The binder covered a loop-rich surface of a flavin reductase family protein, where a protruding arginine and proline, a spread of glutamates and a patch of alanines and leucines lay beside several strands.

Target sequence: MTDGPDKAAFRAALAAFAGPCSVVAAGRPGERTGLIVTSCVSPSADPPLLLAAISARASTLAAIEREGCFGWSVLGEAHEAVARRLAGFGGIKGEARFEGADWAALETGAPLLADAPATFDCTLEDLIPREGYTVVLGRVRALRIGHGGALLWHRGGWRPLPAP

The starting design was an antibody Fv: VH: QVQLKQSGAELMKPGASVKISCKATGYTFNHYRIEWVKQRPGHGLEWIGEINPRRGNTNYNEKFKGKATLTADTSSNTAYMQLSSLTSEDSAVYYCARMPGPRDEFTNVYGLAFWGQGTSVTVSS VL: DIQLTQSPASLSASVGETVTITCRASGNIKNVLAWYQQKQGKSPQLLVYNANNLEDGVPSRFSGSGSGTQYSLKINSLQPEDFGNYYCQHLYGTPYTFGGGTKLELK

A model of the two together, with the target as the first chain:
């Protein structure tokens, strides 16, 4: 017996979300890992916080815990190729996910996409483990505002949204 | 001016433990990891491990797990390395060091730019 | 773990000569490599970072080059103060392994 709606119906309803895409990445050269998040929000501007729900099995969660910091890069309309690599399309894992784009750092050394519309350099504020996922809360220590529109995930597809 | 000042030379007996300090000045201590390096005469340099003072988390070279323990005290801006169960193989100069962090916009610097003066540990036989 | 093979282990040269020290990595380290100079009784000093960037205050007669698994430090027109030990180190994944060192001696 399951509580709540049918699992397939729930996933079908979730597809209606137009979710902003970001990369959450951690590790130093040779040990970098990252993933795409759409279950993400800023819960507070003062203090400046970001949070995402990350699968408990994700290697990125382990890297965040090890490093105590992570990079958050908002993806723009030109970043579908970056999104596909970070999502692991084609079986790409680990450091190979970072090929094909330029990555830099601000304060913590965590990886940030150099040409992103915005990047946030975060220290790990809290980990809130739950069944099958962990909420990662980051405190923003430095940021950079770049250029470009957005990249959305909607109804199973990458949707570029050009700058206004 | 970034400075890392280490504690003085130690003469130790086999089986004892020693704790080396590395006091940091001239920067925000909990923003940067501290690296630890061993140098035996004629054996070059070995990376022991690192500590992130903000969370106290560590990363060790497997060779030094169980031998070295890294800690940090953010109230005194001091990192520590304890060496346990000393043997003659532990006789060496030990350094703390730090990377400079980014120097240009989105340019990461990978290299140990700041070094302590070294702490000599001698384990008598 | 990535190992660094540094060569030569020892090198004799005269003031005014140009020397090259090499560092070979057991895997691709993506230019995440540093070079250090160490004088007897002193701490190491950073010369080159990221394979080919000269540290502030280091004389321009020093230069680093290479990519992938093969890296070099070149010292043009040696000066008396350049004699000592040289080490490479990669910082591409832990452990951050050093090369075995090169002792540069006055001929």
């Amino acid at each position: 017996m399951t509580d709540g709606p049918d699992k397939a119906a729930f996933r079908a309803a979730l597809a209606a979300f137009a979710g902003p895409c970001s990369v959450v990445a951690a590790g130093r050269p040779g040990e970098r890992t990252g993933l795409i998040v759409t279950s993400c929000v800023s819960p507070s501007a003062d203090p400046p916080l970001l949070l995402a729900a990350i699968s408990a099995r994700a290697s990125t969660l382990a890297a965040i815990e090890r490093e105590g910091c992570f990079g958050w890069s908002v993806l723009g309309e030109a970043h579908e190729a970056v999104a596909r690599r970070l999502a692991g399309f084609g079986g790409i894992k680990g450091e190979a996910r970072f090929e094909g784009a330029d990555w830099a750092a601000l304060e913590t050394g965590a990886p940030l996409l150099a040409d992103a519309p915005a990047t946030f350099d975060c220290t790990l504020e809290d980990l809130i483990p739950r069944e099958g996922y962990t909420v990662v809360l980051g405190r923003v220590r430095a940021l950079r505002i770049g250029h470009g529109g957005a990249l959305l995930w909607h109804r199973g597809g990458w949707r570029p949204l050009p700058a206004p | 001016q970034v400075q890392l000042k280490q504690s003085g030379a130690e003469l130790m007996k086999p089986g004892a433990s020693v704790k080396i300090s590395c006091k940091a000045t001239g920067y925000t201590f909990n923003h940067y990891r501290i690296e630890w390096v061993k140098q035996r005469p004629g054996h070059g340099l070995e990376w022991i491990g690192e500590i992130n003072p903000r969370r106290g988390n560590t990363n060790y070279n497997e060779k030094f797990k169980g031998k070295a323990t890294l800690t940090a005290d953010t109230s005194s801006n001091t990192a520590y390395m304890q060496l346990s169960s000393l043997t003659s193989e532990d006789s060496a100069v030990y350094y703390c060091a730090r990377m400079p962090g980014p120097r240009d916009e989105f340019t990461n610097v990978y290299g140990l730019a700041f070094w302590g003066q070294g702490t000599s540990v001698t384990v008598s036989s | 773990d990535i190992q660094l093979t540094q060569s030569p282990a020892s090198l004799s040269a005269s003031v005014g000569e140009t020397v090259t020290i090499t560092c070979r990595a057991s895997g691709n380290i993506k230019n995440v490599l540093a070079w250090y100079q160490q004088k007897q009784g002193k701490s190491p000093q950073l010369l080159v970072y990221n394979a080919n960037n000269l540290e502030d205050g280091v004389p321009s007669r020093f230069s680093g080059s290479g990519s992938g698994t093969q890296y070099s430090l070149k010292i043009n027109s040696l000066q008396p103060e350049d004699f000592g030990n040289y080490y490479c180190q990669h910082l591409y994944g832990t452990p951050y392994t050093f090369g075995g060192g090169t002792k540069l001696e006055l001929k």

All structures and binding effects described here came from computation, and none was measured. Residues are numbered sequentially along each chain, with the binder's marked heavy or light.

At the start, heavy R33 and heavy E50 formed salt bridges with target E67 and R28, respectively. CDR-H2 lay along target R66 to G68, heavy F106 in CDR-H3 rested against the alanine and leucine patch, and CDR-L3 followed the target loop from R28 to E31.

The first step combined heavy R55→E with light Y96→Q, and predicted affinity fell sharply. Heavy R55 in CDR-H2 had lain against target G68 and L124, while light Y96 in CDR-L3 had hydrogen-bonded to target R28. The variant could not be placed reliably, so its contacts were unknown. A glutamate may have been unwelcome so near target E67 and E125.

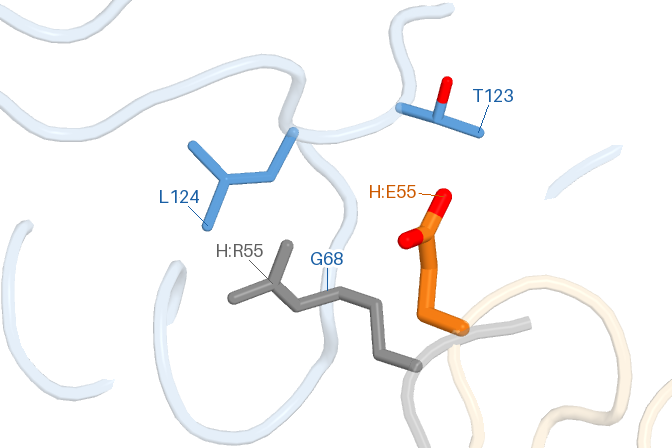
Heavy R55→E beside target G68, T123 and L124, with the old side chain gray, the new one orange and target residues blue. The close-ups each come from a single predicted structure, whose polar contacts are dashed; a bond that most other predictions lack is treated as absent in the text.

Light Y96→Q alone left the prediction about level, and the change was not kept. Glutamine only grazed target R28, giving up the tyrosine's hydrogen bond, and heavy R33 and R55 lost some packing. That bond therefore seemed dispensable, which pointed to heavy R55→E, alone or in combination, as the cause of the previous loss.

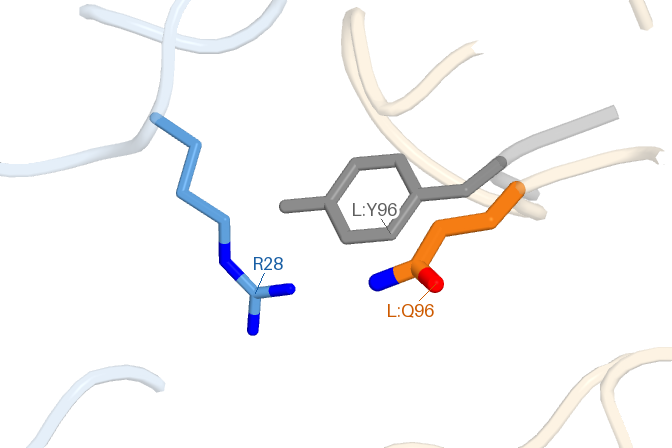
Light Y96→Q next to target R28.

With heavy F106→Q and light Y92→K, the design came out far behind in the prediction. The phenylalanine had nestled among target A104, L106, L112 and R144, and the tyrosine had covered target P29 and G30 and hydrogen-bonded to E95. No dependable pose emerged. Flexible polar side chains may have been poor substitutes for these rings, though their separate effects were unknown.

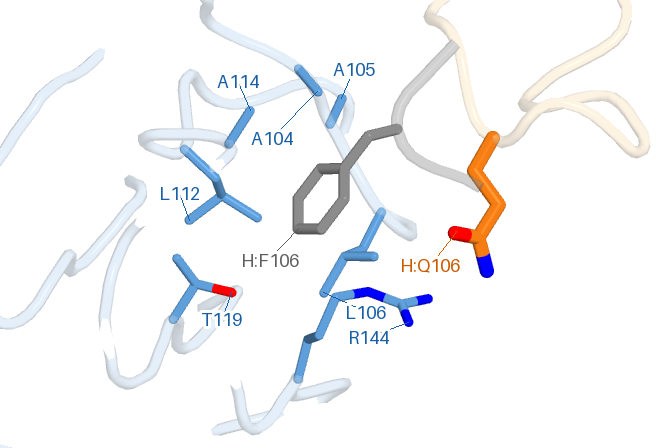
Heavy F106→Q laid onto the earlier design's pose, among target A104, L106, L112 and R144.

Heavy F106→N together with light Y92→I made the modelled interface deteriorate severely, leaving no trustworthy placement. Asparagine is short and polar, and probably could not cover the target leucines as phenylalanine had. Isoleucine, for its part, had no hydroxyl to offer target E95. Either change could have been responsible.

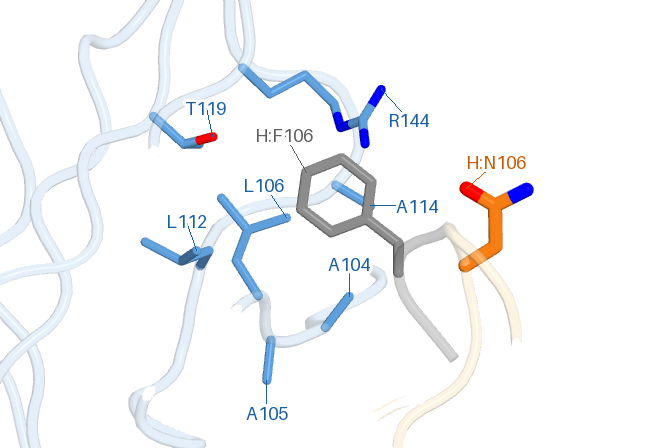
Heavy F106→N superimposed on the earlier design's pose, near target A104, L106, L112 and R144.

The next step, heavy G101→F, lowered predicted affinity greatly. This CDR-H3 glycine had made no steady contact with the target, yet with phenylalanine there the complex could not be modelled with confidence. Lost contacts did not explain the result. The loop may have needed glycine's small size or backbone freedom.

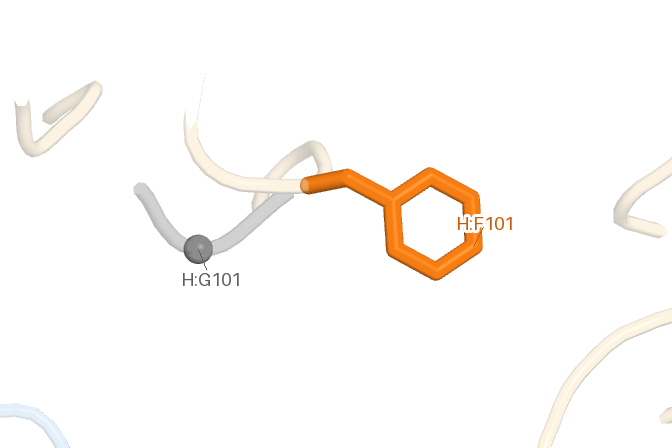
Heavy G101→F, with no target residue close enough to be drawn.

Pairing heavy H31→V with light V32→M put the design far behind in the prediction. Heavy H31 in CDR-H1 had only brushed target E107, and light V32 in CDR-L1 had sat against target P29. The new arrangement was uncertain. Losing a polar group near the glutamate and crowding the proline were both plausible costs.

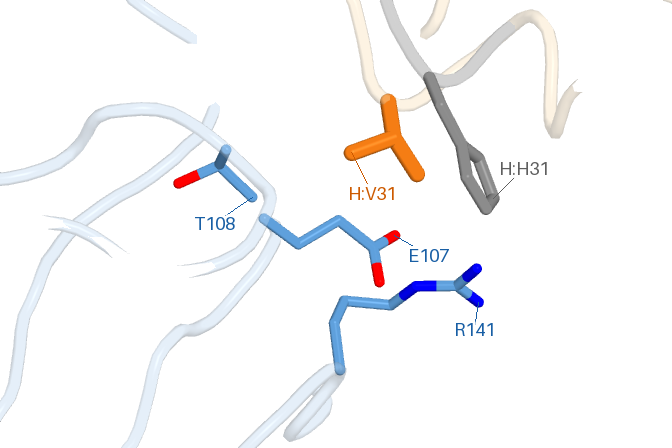
Heavy H31→V near target E107, T108 and R141.

When light G93→A and light Y96→M were made together, the modelled interface deteriorated badly and no pose was convincing. The backbone of light G93 had hydrogen-bonded to that of target P29, a close approach that even a methyl group might disturb. Since light Y96 had already given up its bond to target R28 at little cost, suspicion fell on the alanine, although methionine was not tested alone.

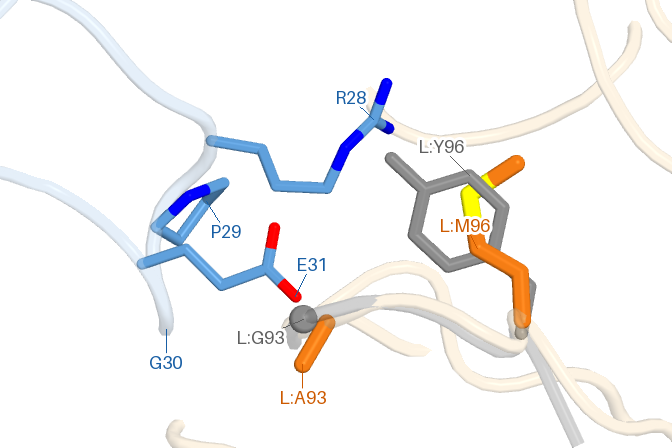
Light G93→A and light Y96→M along target R28, P29, G30 and E31.

Predicted affinity dropped steeply with heavy R33→Y and light G93→N. Heavy R33 in CDR-H1 had held target E67 through both a salt bridge and a bond to its backbone, while leaning on target R28. Tyrosine could not supply that charge, and asparagine may have distorted the light chain's approach to target P29. Without a reliable pose, both explanations remained conjecture.

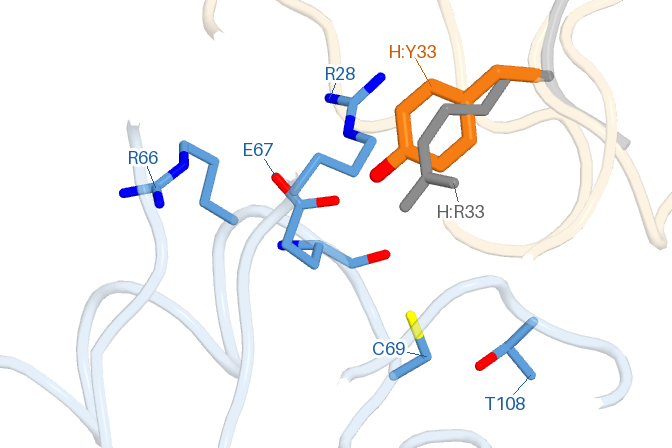
Heavy R33→Y laid onto the earlier design's pose, with target R28, R66, E67, C69 and T108.

Heavy N52→L came out ahead in the prediction. Asparagine in CDR-H2 had hydrogen-bonded to the backbone of target E67, whereas leucine made only light contact with target E67 and G68. Around it, heavy R54 gained a bond to the target G68 backbone and moved clear of the like-charged target R141. Heavy P102 settled against target E107, although heavy F106 lost touch with target L112. The benefit seemed to come from how the neighbouring residues were seated. This variant became the working design.

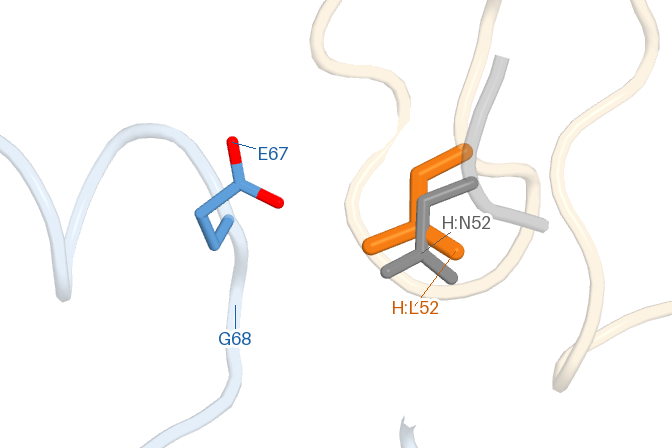
Heavy N52→L beside target E67 and G68.

On that background, heavy F106→Y with light G93→P caused a large fall in predicted affinity, and the binder's position became uncertain. Tyrosine added a hydroxyl to a ring that had fitted against target A104, L106 and R144. Proline restricted the backbone and removed its amide hydrogen at the residue that had bonded to target P29. The pairing left open whether tyrosine alone would be tolerated.

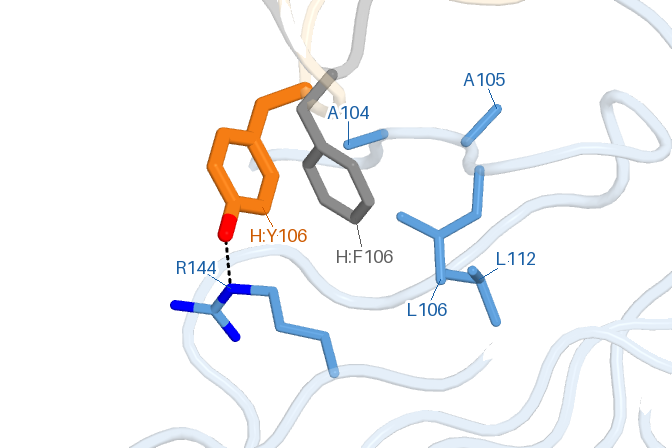
Heavy F106→Y among target A104, A105, L106, L112 and R144.

Heavy N57→E and light Y92→L left the design far behind in the prediction, with no credible pose. Heavy N57 had bonded to the backbone of target R66, and light Y92 had covered target P29 and G30. The new glutamate may have been repelled by target E65 and E67, or leucine may have fitted the loop poorly.

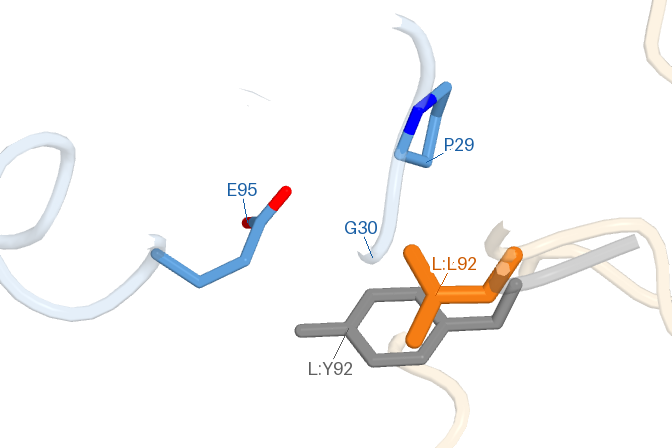
Light Y92→L placed on the earlier design's pose, near target P29, G30 and E95.

With heavy E105→K and light T94→R, predicted affinity rose. Light T94 had hydrogen-bonded to target E31 through both side chain and backbone. Arginine kept the backbone bond and formed salt bridges with target E31 and E67, despite approaching target R66. Elsewhere, heavy H31 gained hydrogen bonds to target E107 and the T108 backbone, while heavy R33 and R54 lost their bonds to the target backbone at E67 and G68. Neither glutamate nor lysine at heavy 105 made steady contact, so the arginine offered the more direct explanation, though a longer-range charge effect was possible. Both changes entered the working design.

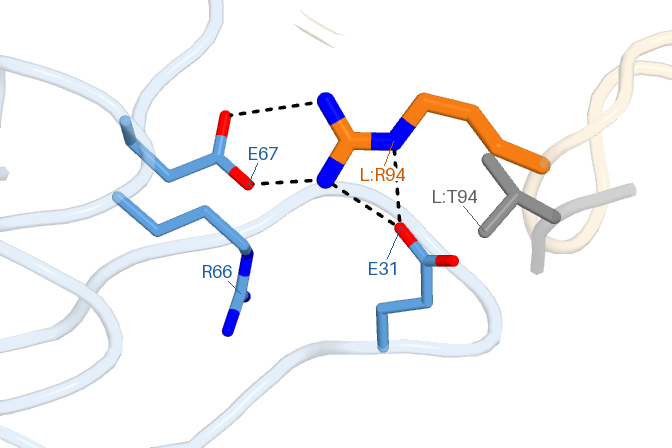
Light T94→R with target E31, R66 and E67.

The modelled interface deteriorated greatly after heavy N57→V and light Y92→E. Valine still touched target E67 and G68 but lost the asparagine's hydrogen bond, which by then went to the backbone of target E65. Glutamate stayed against target P29 and G30 and bonded to the G30 backbone, but brought its charge close to target E95. The salt bridge from light K30 to target E99 also disappeared, as did the bond from heavy Y32 to target E107. Repulsion and lost polar contacts may both have contributed.

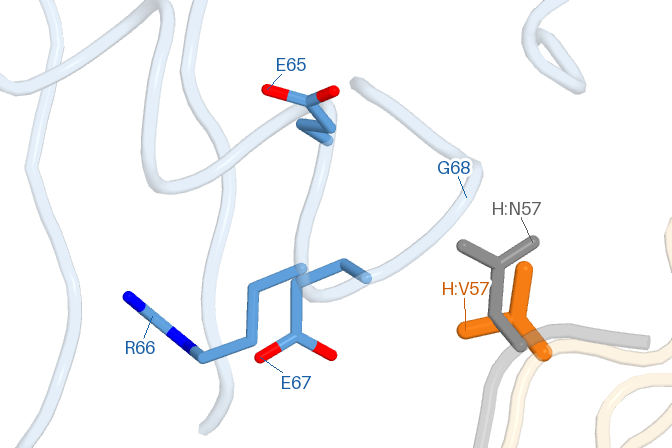
Heavy N57→V along target E65, R66, E67 and G68.

Heavy M99→D sent predicted affinity far lower. Methionine in CDR-H3 had scarcely reached target R28, and aspartate formed a salt bridge with it. However, heavy H31 lost its hold on target E107 and T108. The new ion pair apparently did not repay that loss, or the cost of placing another acid near heavy E35 and E50, which already paired with the same arginine.

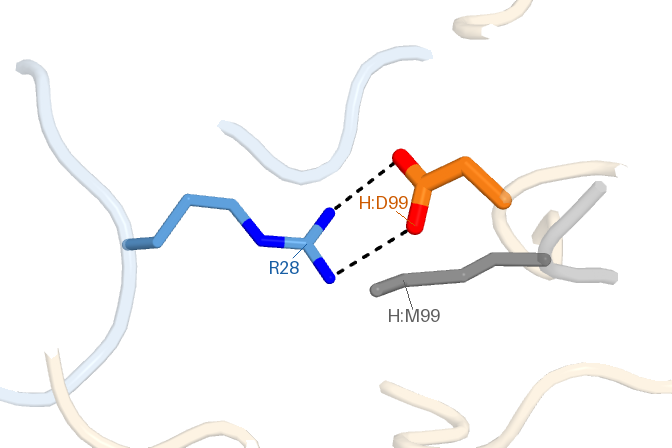
Heavy M99→D beside target R28, with the old binder laid onto the new pose.

Heavy G101→M came out behind in the prediction. A glancing contact with target L106 gave way to an equally faint one with target E107, and heavy H31 again let go of target E107 and T108. Together with the earlier phenylalanine, this suggested that a bulky side chain here disturbed the surrounding loops while adding little packing.

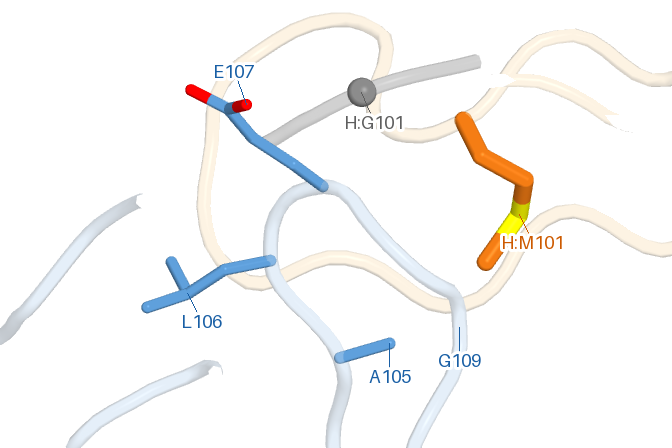
Heavy G101→M near target A105, L106, E107 and G109.

Predicted affinity was essentially unchanged by light Y92→R, so the working design kept its tyrosine. Arginine retained contact with target G30 and formed a salt bridge with target E95, but it left target P29 and approached the positive target R32. Heavy E35 also lost its pairing with target R28. Gains and losses appeared to cancel, indicating that this position did not strictly need a ring.

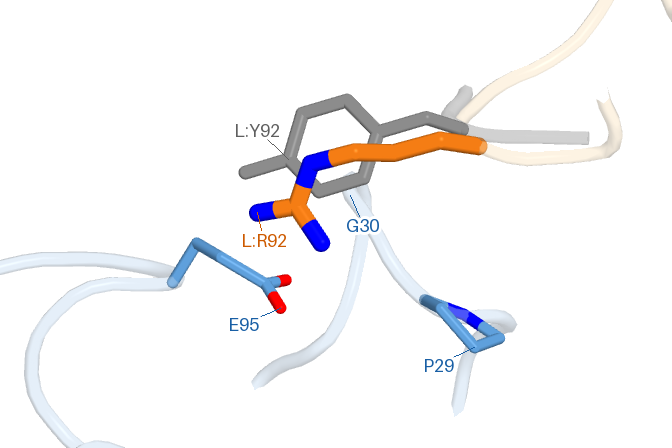
Light Y92→R beside target P29, G30 and E95.

With heavy Y32→F, the modelled interface deteriorated. The CDR-H1 tyrosine had pressed against target E107 and hydrogen-bonded to it, while phenylalanine hardly met it. Neighbouring heavy H31 lost its packing there and its backbone bond to target T108. New contacts from heavy R33, R54 and N57 did not compensate, suggesting that the hydroxyl helped hold this part of the loop against the target.

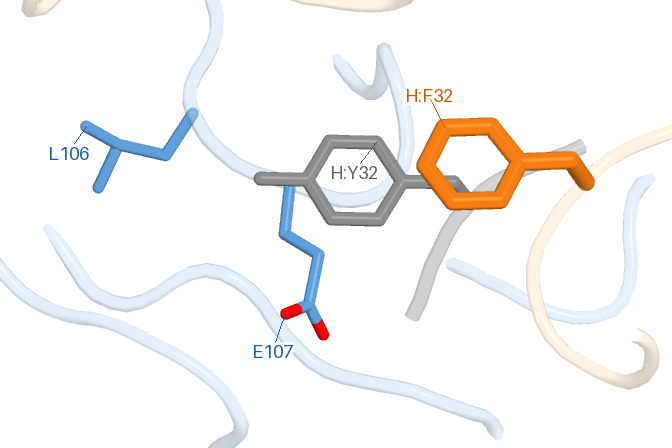
Heavy Y32→F next to target L106 and E107.

The best design overall carried heavy N52→L, heavy E105→K and light T94→R. It came out far ahead of the start in the prediction, with a confidently modelled interface.

Final sequence: VH: QVQLKQSGAELMKPGASVKISCKATGYTFNHYRIEWVKQRPGHGLEWIGEILPRRGNTNYNEKFKGKATLTADTSSNTAYMQLSSLTSEDSAVYYCARMPGPRDKFTNVYGLAFWGQGTSVTVSS VL: DIQLTQSPASLSASVGETVTITCRASGNIKNVLAWYQQKQGKSPQLLVYNANNLEDGVPSRFSGSGSGTQYSLKINSLQPEDFGNYYCQHLYGRPYTFGGGTKLELK

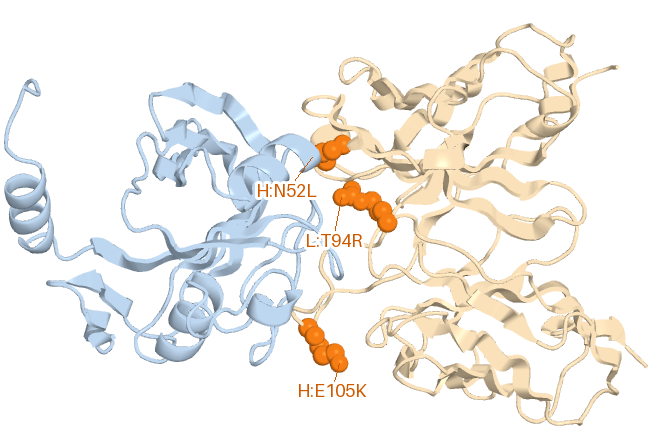
The whole final complex, with the target pale blue, the binder pale orange and the side chains that differ from the start as orange spheres.

Against this target, the predictions favored positive charges and hydrogen-bond donors facing the glutamates: light R94 at target E31 and E67, heavy R33 at target E67, light K30 at target E99, and heavy H31 and Y32 at target E107. Target R28 was met by heavy E35 and E50. In CDR-H2, leucine was preferred to asparagine at heavy 52, where it finally lay against target G68 and C69, with heavy R55 and N57 bonding to the target backbone nearby.

The favored design also kept a nonpolar ring at heavy 106 on the patch around target L106 and L112, and glycine at light 93 against target P29, although every replacement at those positions came with a second change. There was more latitude at light 92, which accepted arginine, and light 96, which accepted glutamine.

The predictions disfavored bulk at heavy 101, removal of the hydroxyl at heavy 32, and aspartate at heavy 99 despite its salt bridge. Wherever those variants could be placed, CDR-H1 had loosened from target E107 and T108, making that contact one to preserve. On the weaker evidence of paired changes, new acids at heavy 55, heavy 57 and light 92 were also best avoided.